User: The target is antibiotic biosynthesis monooxygenase from Gammaproteobacteria.

Target sequence: MSYQLIVQFKVKDGKADQFVEIMQNAKSRIAEAPGCQGVEVLLSADNPNKVVLSEVWETTELHDQYAAKMRESGSMDQMATFLDGMPESEIFEIK

Starting nanobody, numbered sequentially: EVQLVESGGGVVQPGGSLRLSCVASRIDYNPYAMAWYRQTPGNQRDWLATIWLSGITAYADSVKGRFTVSRDNAKNTVYLQMNSLRPEDTALYYCRDFDYDYWGQGTLVTVSS

Predicted structure:
């Protein structure tokens, strides 16, 4: 059983390409984390300022461990300056 | 359970200043980010500012240069300093946490001559 995390970002006008590049660079770090089974960066086909990070995790506990590390390191702070809002996230059980 | 409580709203003249506070009710609570929003009747809540645990901040273009968000982790409090207030800043102001998606009850700011 695995879990899919969907994180939606509202990106400032004109910043989506730079933001996607940052997220693409982050994919390898996320993919190396224990329990991570896949990472995708998606750009909305209809809204050029909407970017989605999709992560697949073996367990929610392993995702929580990774998130705590990232919280302590502040490594996601770079992307804050590109955003027009707080990110929205939800985790789903994959059936 | 955590409650977020906003305070510091009131009536102020155009060009004036106010400082809003958002206090979390439980001290074992340490969200990665806190944000301020505002809402006028019949409209969606508009994002204004975010402060991250590290102290990094981000602002909506409409308030950049006029509003400053800060946090005091020892008091579990986030502040919004609002300067150069305009009638269009009149709204109900909310704080929100990122980790658990809690919202406060709101504090009303009225900018009127």
């Amino acid at each position: 059983m695995s879990y899919q995390l969907i994180v939606q970002f509202k990106v400032k006008d004109g910043k989506a390409d730079q933001f996607v590049e940052i997220m693409q660079n982050a994919k390898s770090r996320i993919a190396e984390a224990p329990g991570c089974q896949g990472v995708e960066v998606l750009l909305s086909a209809d809204n050029p300022n909407k970017v989605v990070l999709s992560e697949v995790w073996e367990t929610t506990e392993l995702h929580d461990q990774y998130a705590a590390k990232m919280r302590e390191s502040g490594s996601m702070d770079q992307m804050a300056t590109f955003l027009d809002g707080m990110p929205e996230s939800e985790i789903f059980e994959i059936k | 359970e955590v409650q977020l409580v906003e305070s510091g709203g009131g009536v102020v003249q155009p060009g004036g200043s106010l400082r809003l506070s958002c206090v979390a009710s439980r001290i074992d609570y340490n969200p990665y980010a806190m944000a301020w929003y505002r809402q006028t009747p019949g409209n969606q809540r508009d994002w204004l500012a975010t402060i991250w645990l590290s102290g990094i901040t981000a602002y909506a273009d409409s308030v950049k240069g006029r509003f400053t968000v800060s946090r005091d982790n020892a008091k579990n409090t986030v502040y919004l300093q609002m300067n150069s207030l305009r009638p269009e800043d009149t709204a109900l102001y909310y704080c929100r946490d990122f980790d658990y998606d809690y919202w406060g009850q709101g504090t009303l700011v009225t900018v009127s001559s």

Model: All structures and outcomes here are computed predictions, with no measurements behind them.

User: Would the R96D variant bind the target more weakly than the starting design, or more strongly?

Model: More weakly, the prediction says. The binder's R96, in CDR3, rests on target M86 and forms a salt bridge with target E88. The variant has no reliable pose, but putting an acid near E88 may be costly in this setting.

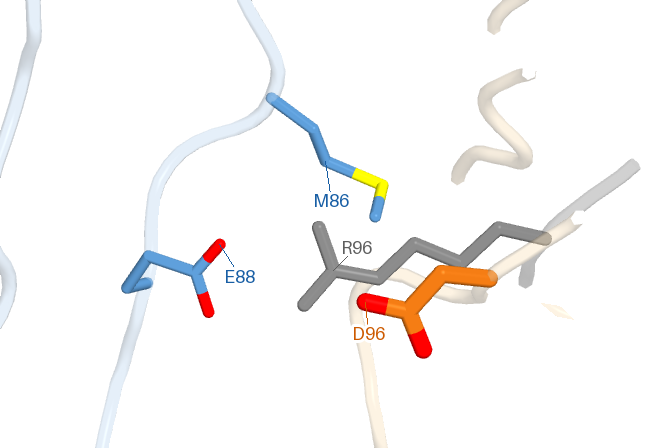
R96D near target M86 and E88, with the old side chain gray, the new one orange and the target's residues blue. The close-ups each come from a single predicted structure, whose polar contacts are dashed; the discussion ignores those that don't recur across predictions.

User: Should W52V+D99E be considered a gain-of-binding variant?

Model: No, it is predicted to lose binding. The binder's W52, in CDR2, covers target A80 and P87, while its D99, in CDR3, pairs with target R71. Valine offers less surface and glutamate lengthens the acid, but with placement uncertain, neither can be singled out.

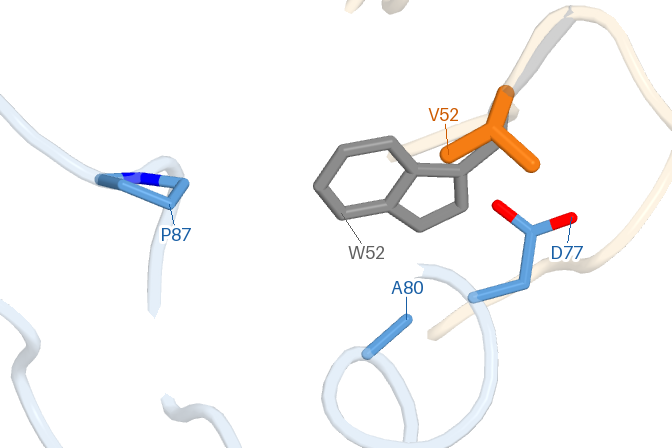
W52V, laid onto the earlier pose, with target D77, A80 and P87.

User: Tell me whether A33T+T50E affects how the binder binds the target.

Model: It seems to: predicted binding weakens. The binder's A33 in CDR1 and T50 in CDR2 only graze target M86. The variant finds no dependable fit, perhaps because polar or charged additions suit that greasy methionine poorly.

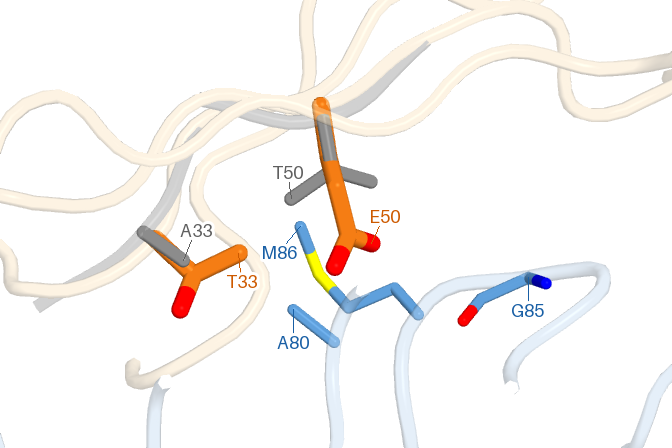
A33T+T50E, laid onto the earlier pose, with target A80, G85 and M86.

User: What does A35L+I56H do to affinity?

Model: It reduces predicted affinity. The binder's A35 in CDR1 sits against target M86, and its I56 in CDR2 against target D77. Larger replacements could crowd either spot, though the model cannot place the variant confidently.

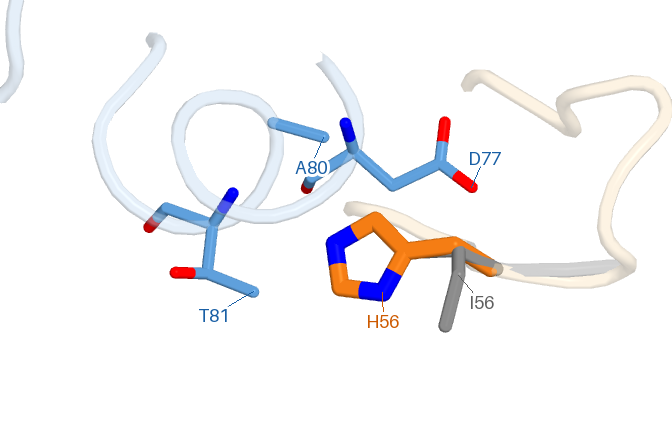
I56H, laid onto the earlier pose, with target D77, A80 and T81.

User: Is A58G+F98Y expected to increase affinity?

Model: Yes, an increase is expected, and this becomes the working design. In CDR3, Y98 keeps the phenylalanine's contact with target M86 and P87 while adding a hydroxyl. In CDR2, G58 gives up a faint touch on target A80, and the binder's T50 now settles against M86. Either edit could be responsible.

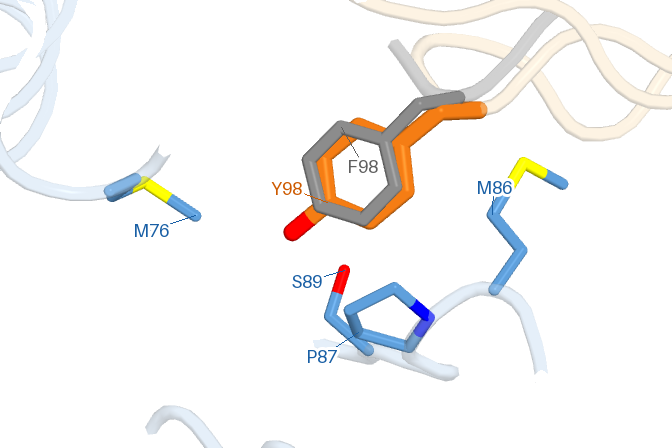
F98Y with target M76, M86, P87 and S89.

User: For binding, is Y32W+R96N an upgrade or a downgrade?

Model: A predicted downgrade. In CDR1, W32 retains the tyrosine's contacts with target R71 and M76 and hydrogen-bonds to target D77, which the binder's W52 now also touches. But N96 loses the arginine's hold on target M86 and E88, which may outweigh those gains.

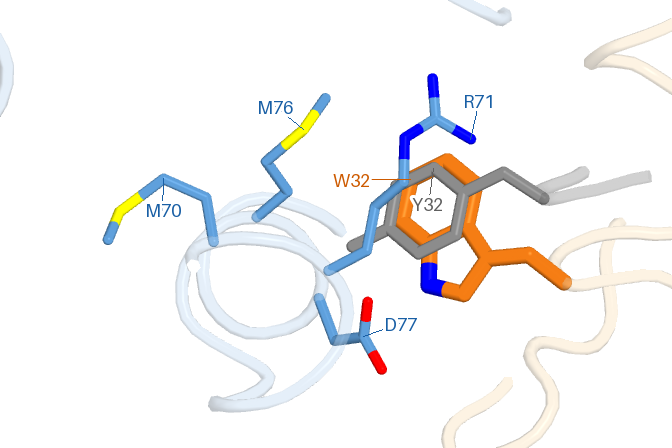
Y32W with target M70, R71, M76 and D77.

User: Would Y32D+Y98F bind more weakly than the working design, or more strongly?

Model: Much more weakly, by prediction, with no trustworthy pose. The binder loses the ring lying against target R71 and M76, plus its hydroxyl at 98. Phenylalanine has already served at 98, so suspicion falls on Y32D, though this step doesn't isolate it.

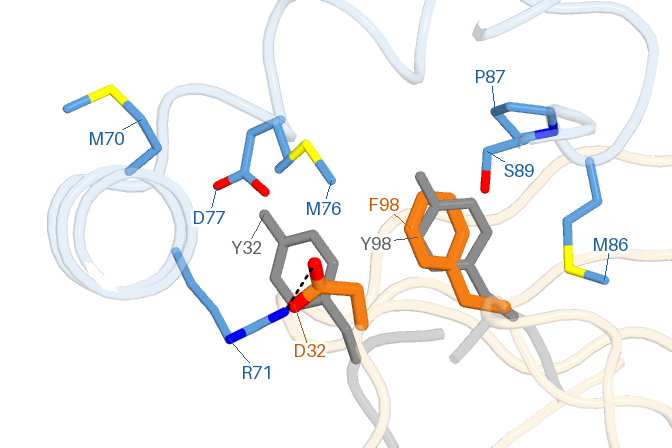
Y32D+Y98F with target residues including R71, M76, M86 and P87.

User: Does Y32R+Y59V count as a gain in binding?

Model: No, a large loss is predicted, and the pose is unresolved. Arginine at 32 would bring positive charge toward target R71. The binder's Y59, in CDR2, hydrogen-bonds to target K12 through its backbone, which valine could in principle still do.

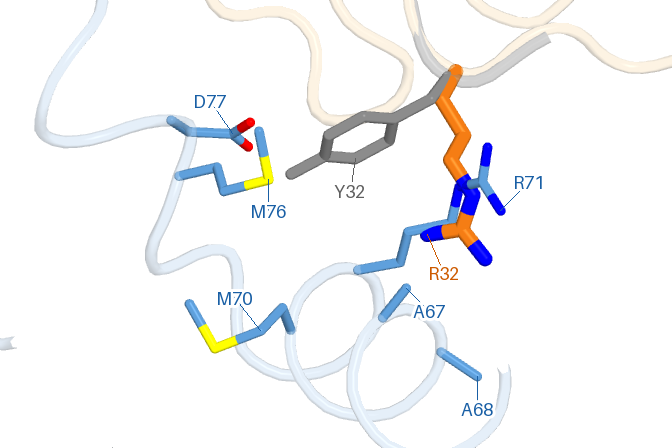
Y32R, laid onto the earlier pose, with target residues including R71, M76 and D77.

User: Does A33N affect binding?

Model: It seems to: modelled binding weakens. Like alanine, N33 only brushes target M86, but its neighbours shift. The binder's Y32 trades target M76 for E72, its W52 leaves target P87, and its R96 slips off M86. Binder Y98 gains a hydrogen bond to the P87 backbone and D99 lies closer against target R71, apparently too little to replace the nonpolar contact.

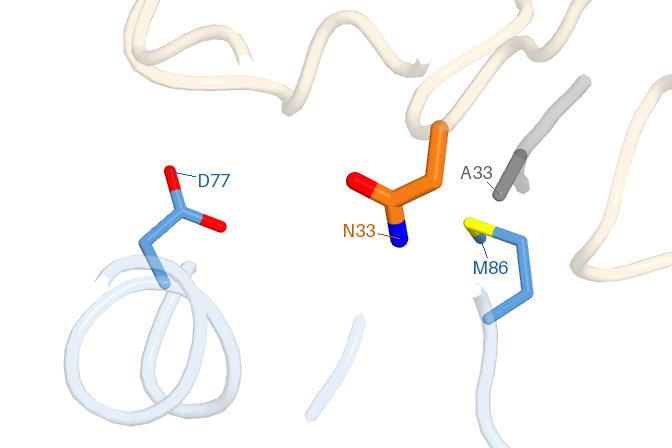
A33N with target D77 and M86.

User: What does I56H+R96W do to affinity?

Model: It sharply reduces predicted affinity. The binder swaps a branched side chain against target D77 for a ring, and its salt bridge to target E88 for a bulky tryptophan. Crowding is plausible, but there is no firm pose to confirm it.

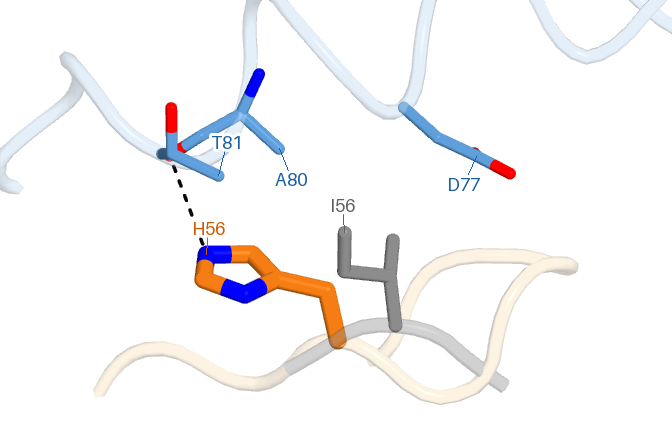
I56H with target D77, A80 and T81.

User: Is Y59F+D99N expected to raise affinity?

Model: No, a decrease is expected. F59 keeps the backbone bond to target K12, while neutral N99 loses the salt bridge and hardly reaches target R71. The binder's T50 and W52 also come away from target M86 and P87, respectively. The missing charge is the likelier cause.

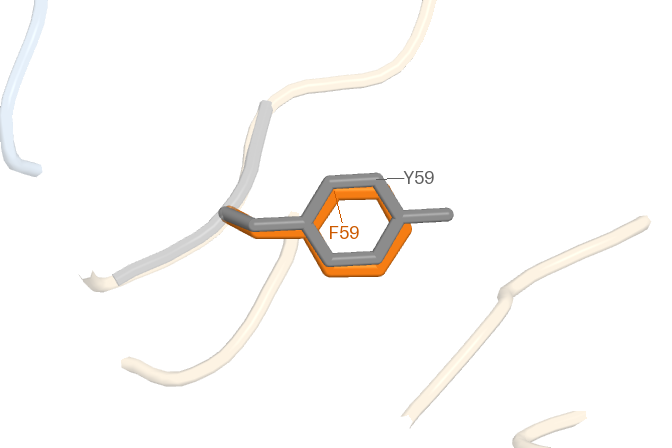
Y59F, with no target residue close enough to be drawn.

User: Is I56K+D99E an upgrade or a downgrade?

Model: A steep downgrade in predicted binding. On paper, K56 could pair with target D77, which the isoleucine leans on, and E99 could keep the pairing with target R71. Yet no convincing pose emerges, so matching charges appears insufficient.

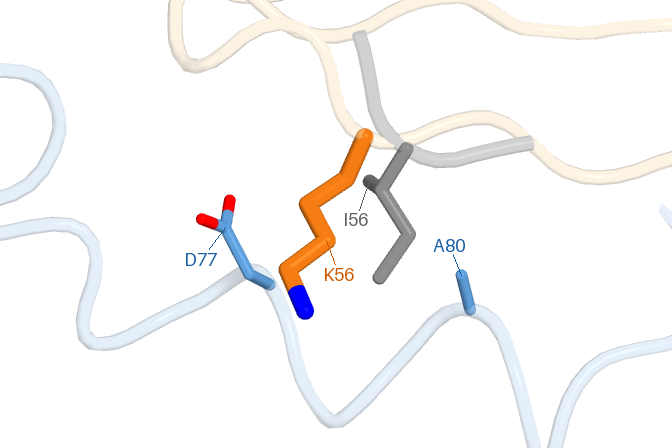
I56K with target D77 and A80.

User: Would A35M+W52N bind more weakly or more strongly?

Model: Far more weakly, the model suggests, and it cannot settle on a pose. Methionine adds bulk where alanine already meets target M86, and asparagine removes the broad ring over target A80 and P87. Either could spoil the fit.

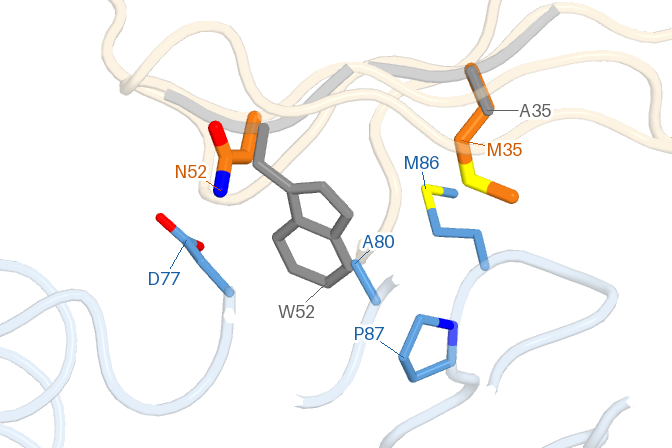
A35M+W52N, laid onto the earlier pose, with target D77, A80, M86 and P87.

User: Should Y32D alone be considered a gain-of-binding variant?

Model: No, predicted binding falls heavily, with no reliable placement. This edit is therefore damaging even without Y98F. Although aspartate could attract target R71, the site seems to prefer an aromatic face against that arginine and target M76.

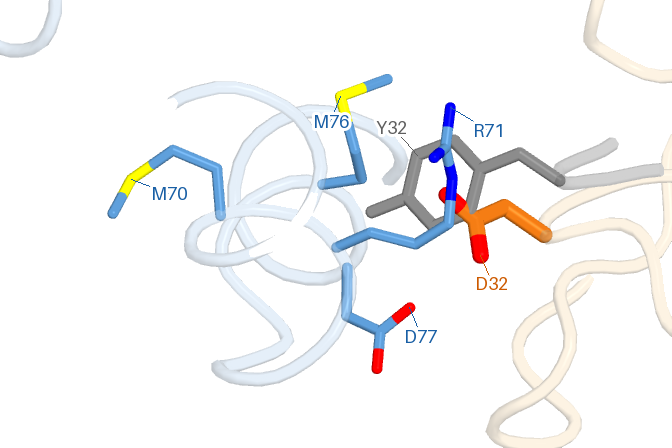
Y32D with target M70, R71, M76 and D77.

User: Tell me whether I56V affects binding.

Model: It seems to: predicted binding improves, and I56V joins the working design. Valine rests against target D77 just as isoleucine does, so the contacts don't explain the gain. The smaller side chain may simply fit this helix more easily.

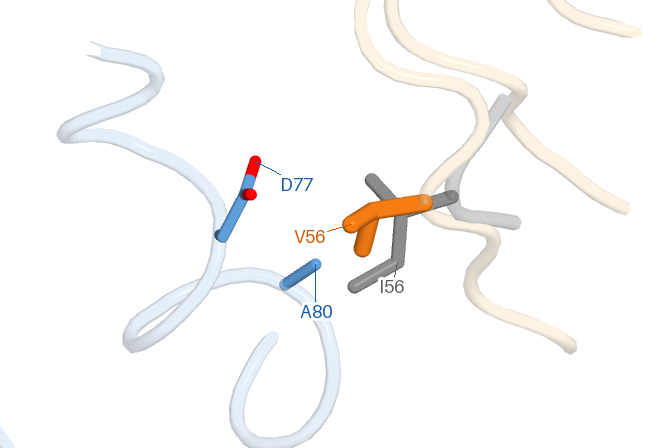
I56V with target D77 and A80.

User: What does A33I+R96D do to affinity?

Model: It raises predicted affinity, so both edits are kept. Where alanine only skims target M86, I33 presses against both M86 and P87. D96 still touches M86 but gives up the salt bridge to target E88. The binder's W52 gains contact with target M79, and its S54 with target D77. Lost are the binder's Y32 contact with target M76, its T50 contact with M86, and its D61 salt bridge to target K12.

R96D alone fares worse in the starting design, so I33 plausibly drives the gain, but it is never tried alone and the background has changed.

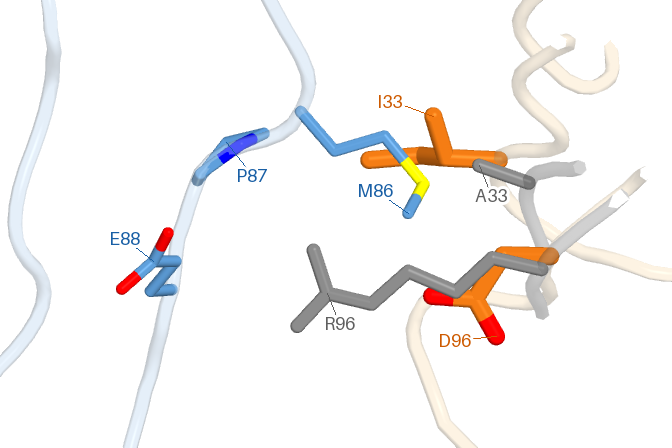
A33I+R96D with target M86, P87 and E88.

User: Which design is best overall, and what does this target want?

Model: The best carries A33I+I56V+A58G+R96D+F98Y. It is predicted to bind far better than the start, with moderate confidence in its interface.

Final sequence: EVQLVESGGGVVQPGGSLRLSCVASRIDYNPYIMAWYRQTPGNQRDWLATIWLSGVTGYADSVKGRFTVSRDNAKNTVYLQMNSLRPEDTALYYCDDYDYDYWGQGTLVTVSS

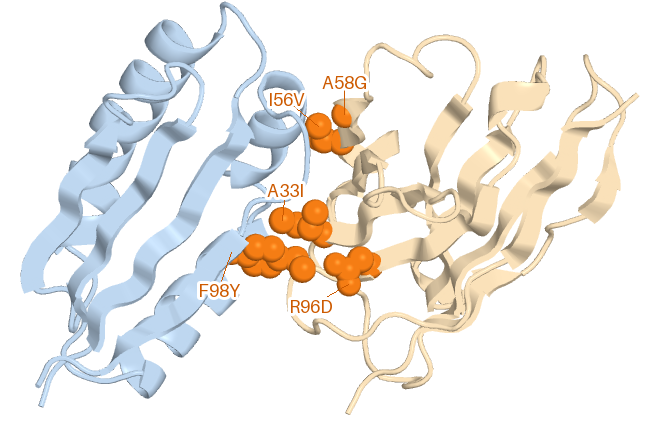
The final complex, with the target pale blue, the binder pale orange and the side chains that differ from the start as orange spheres.

The predictions favor nonpolar cover for the target's loop at M86 and P87: isoleucine at binder position 33, a small alanine at 35, and tyrosine at 98, which in the final design also hydrogen-bonds to target S89. The binder's framework W47 lies against target D84 and G85.

Along the target's helical stretch from D77 to A80, they favor the binder's broad W52, a hydrogen-bonding S54 and a compact V56. Target R71 is best served by the binder's aromatic Y32 and acidic D99. The salt bridge to target E88 is dispensable in the final design.

They disfavor aspartate at binder position 32 and asparagine at 33. Less certainly, since these edits only come in pairs, they argue against arginine at 32, more bulk at 35, shrinking W52, histidine or lysine at 56, and lengthening or neutralizing D99.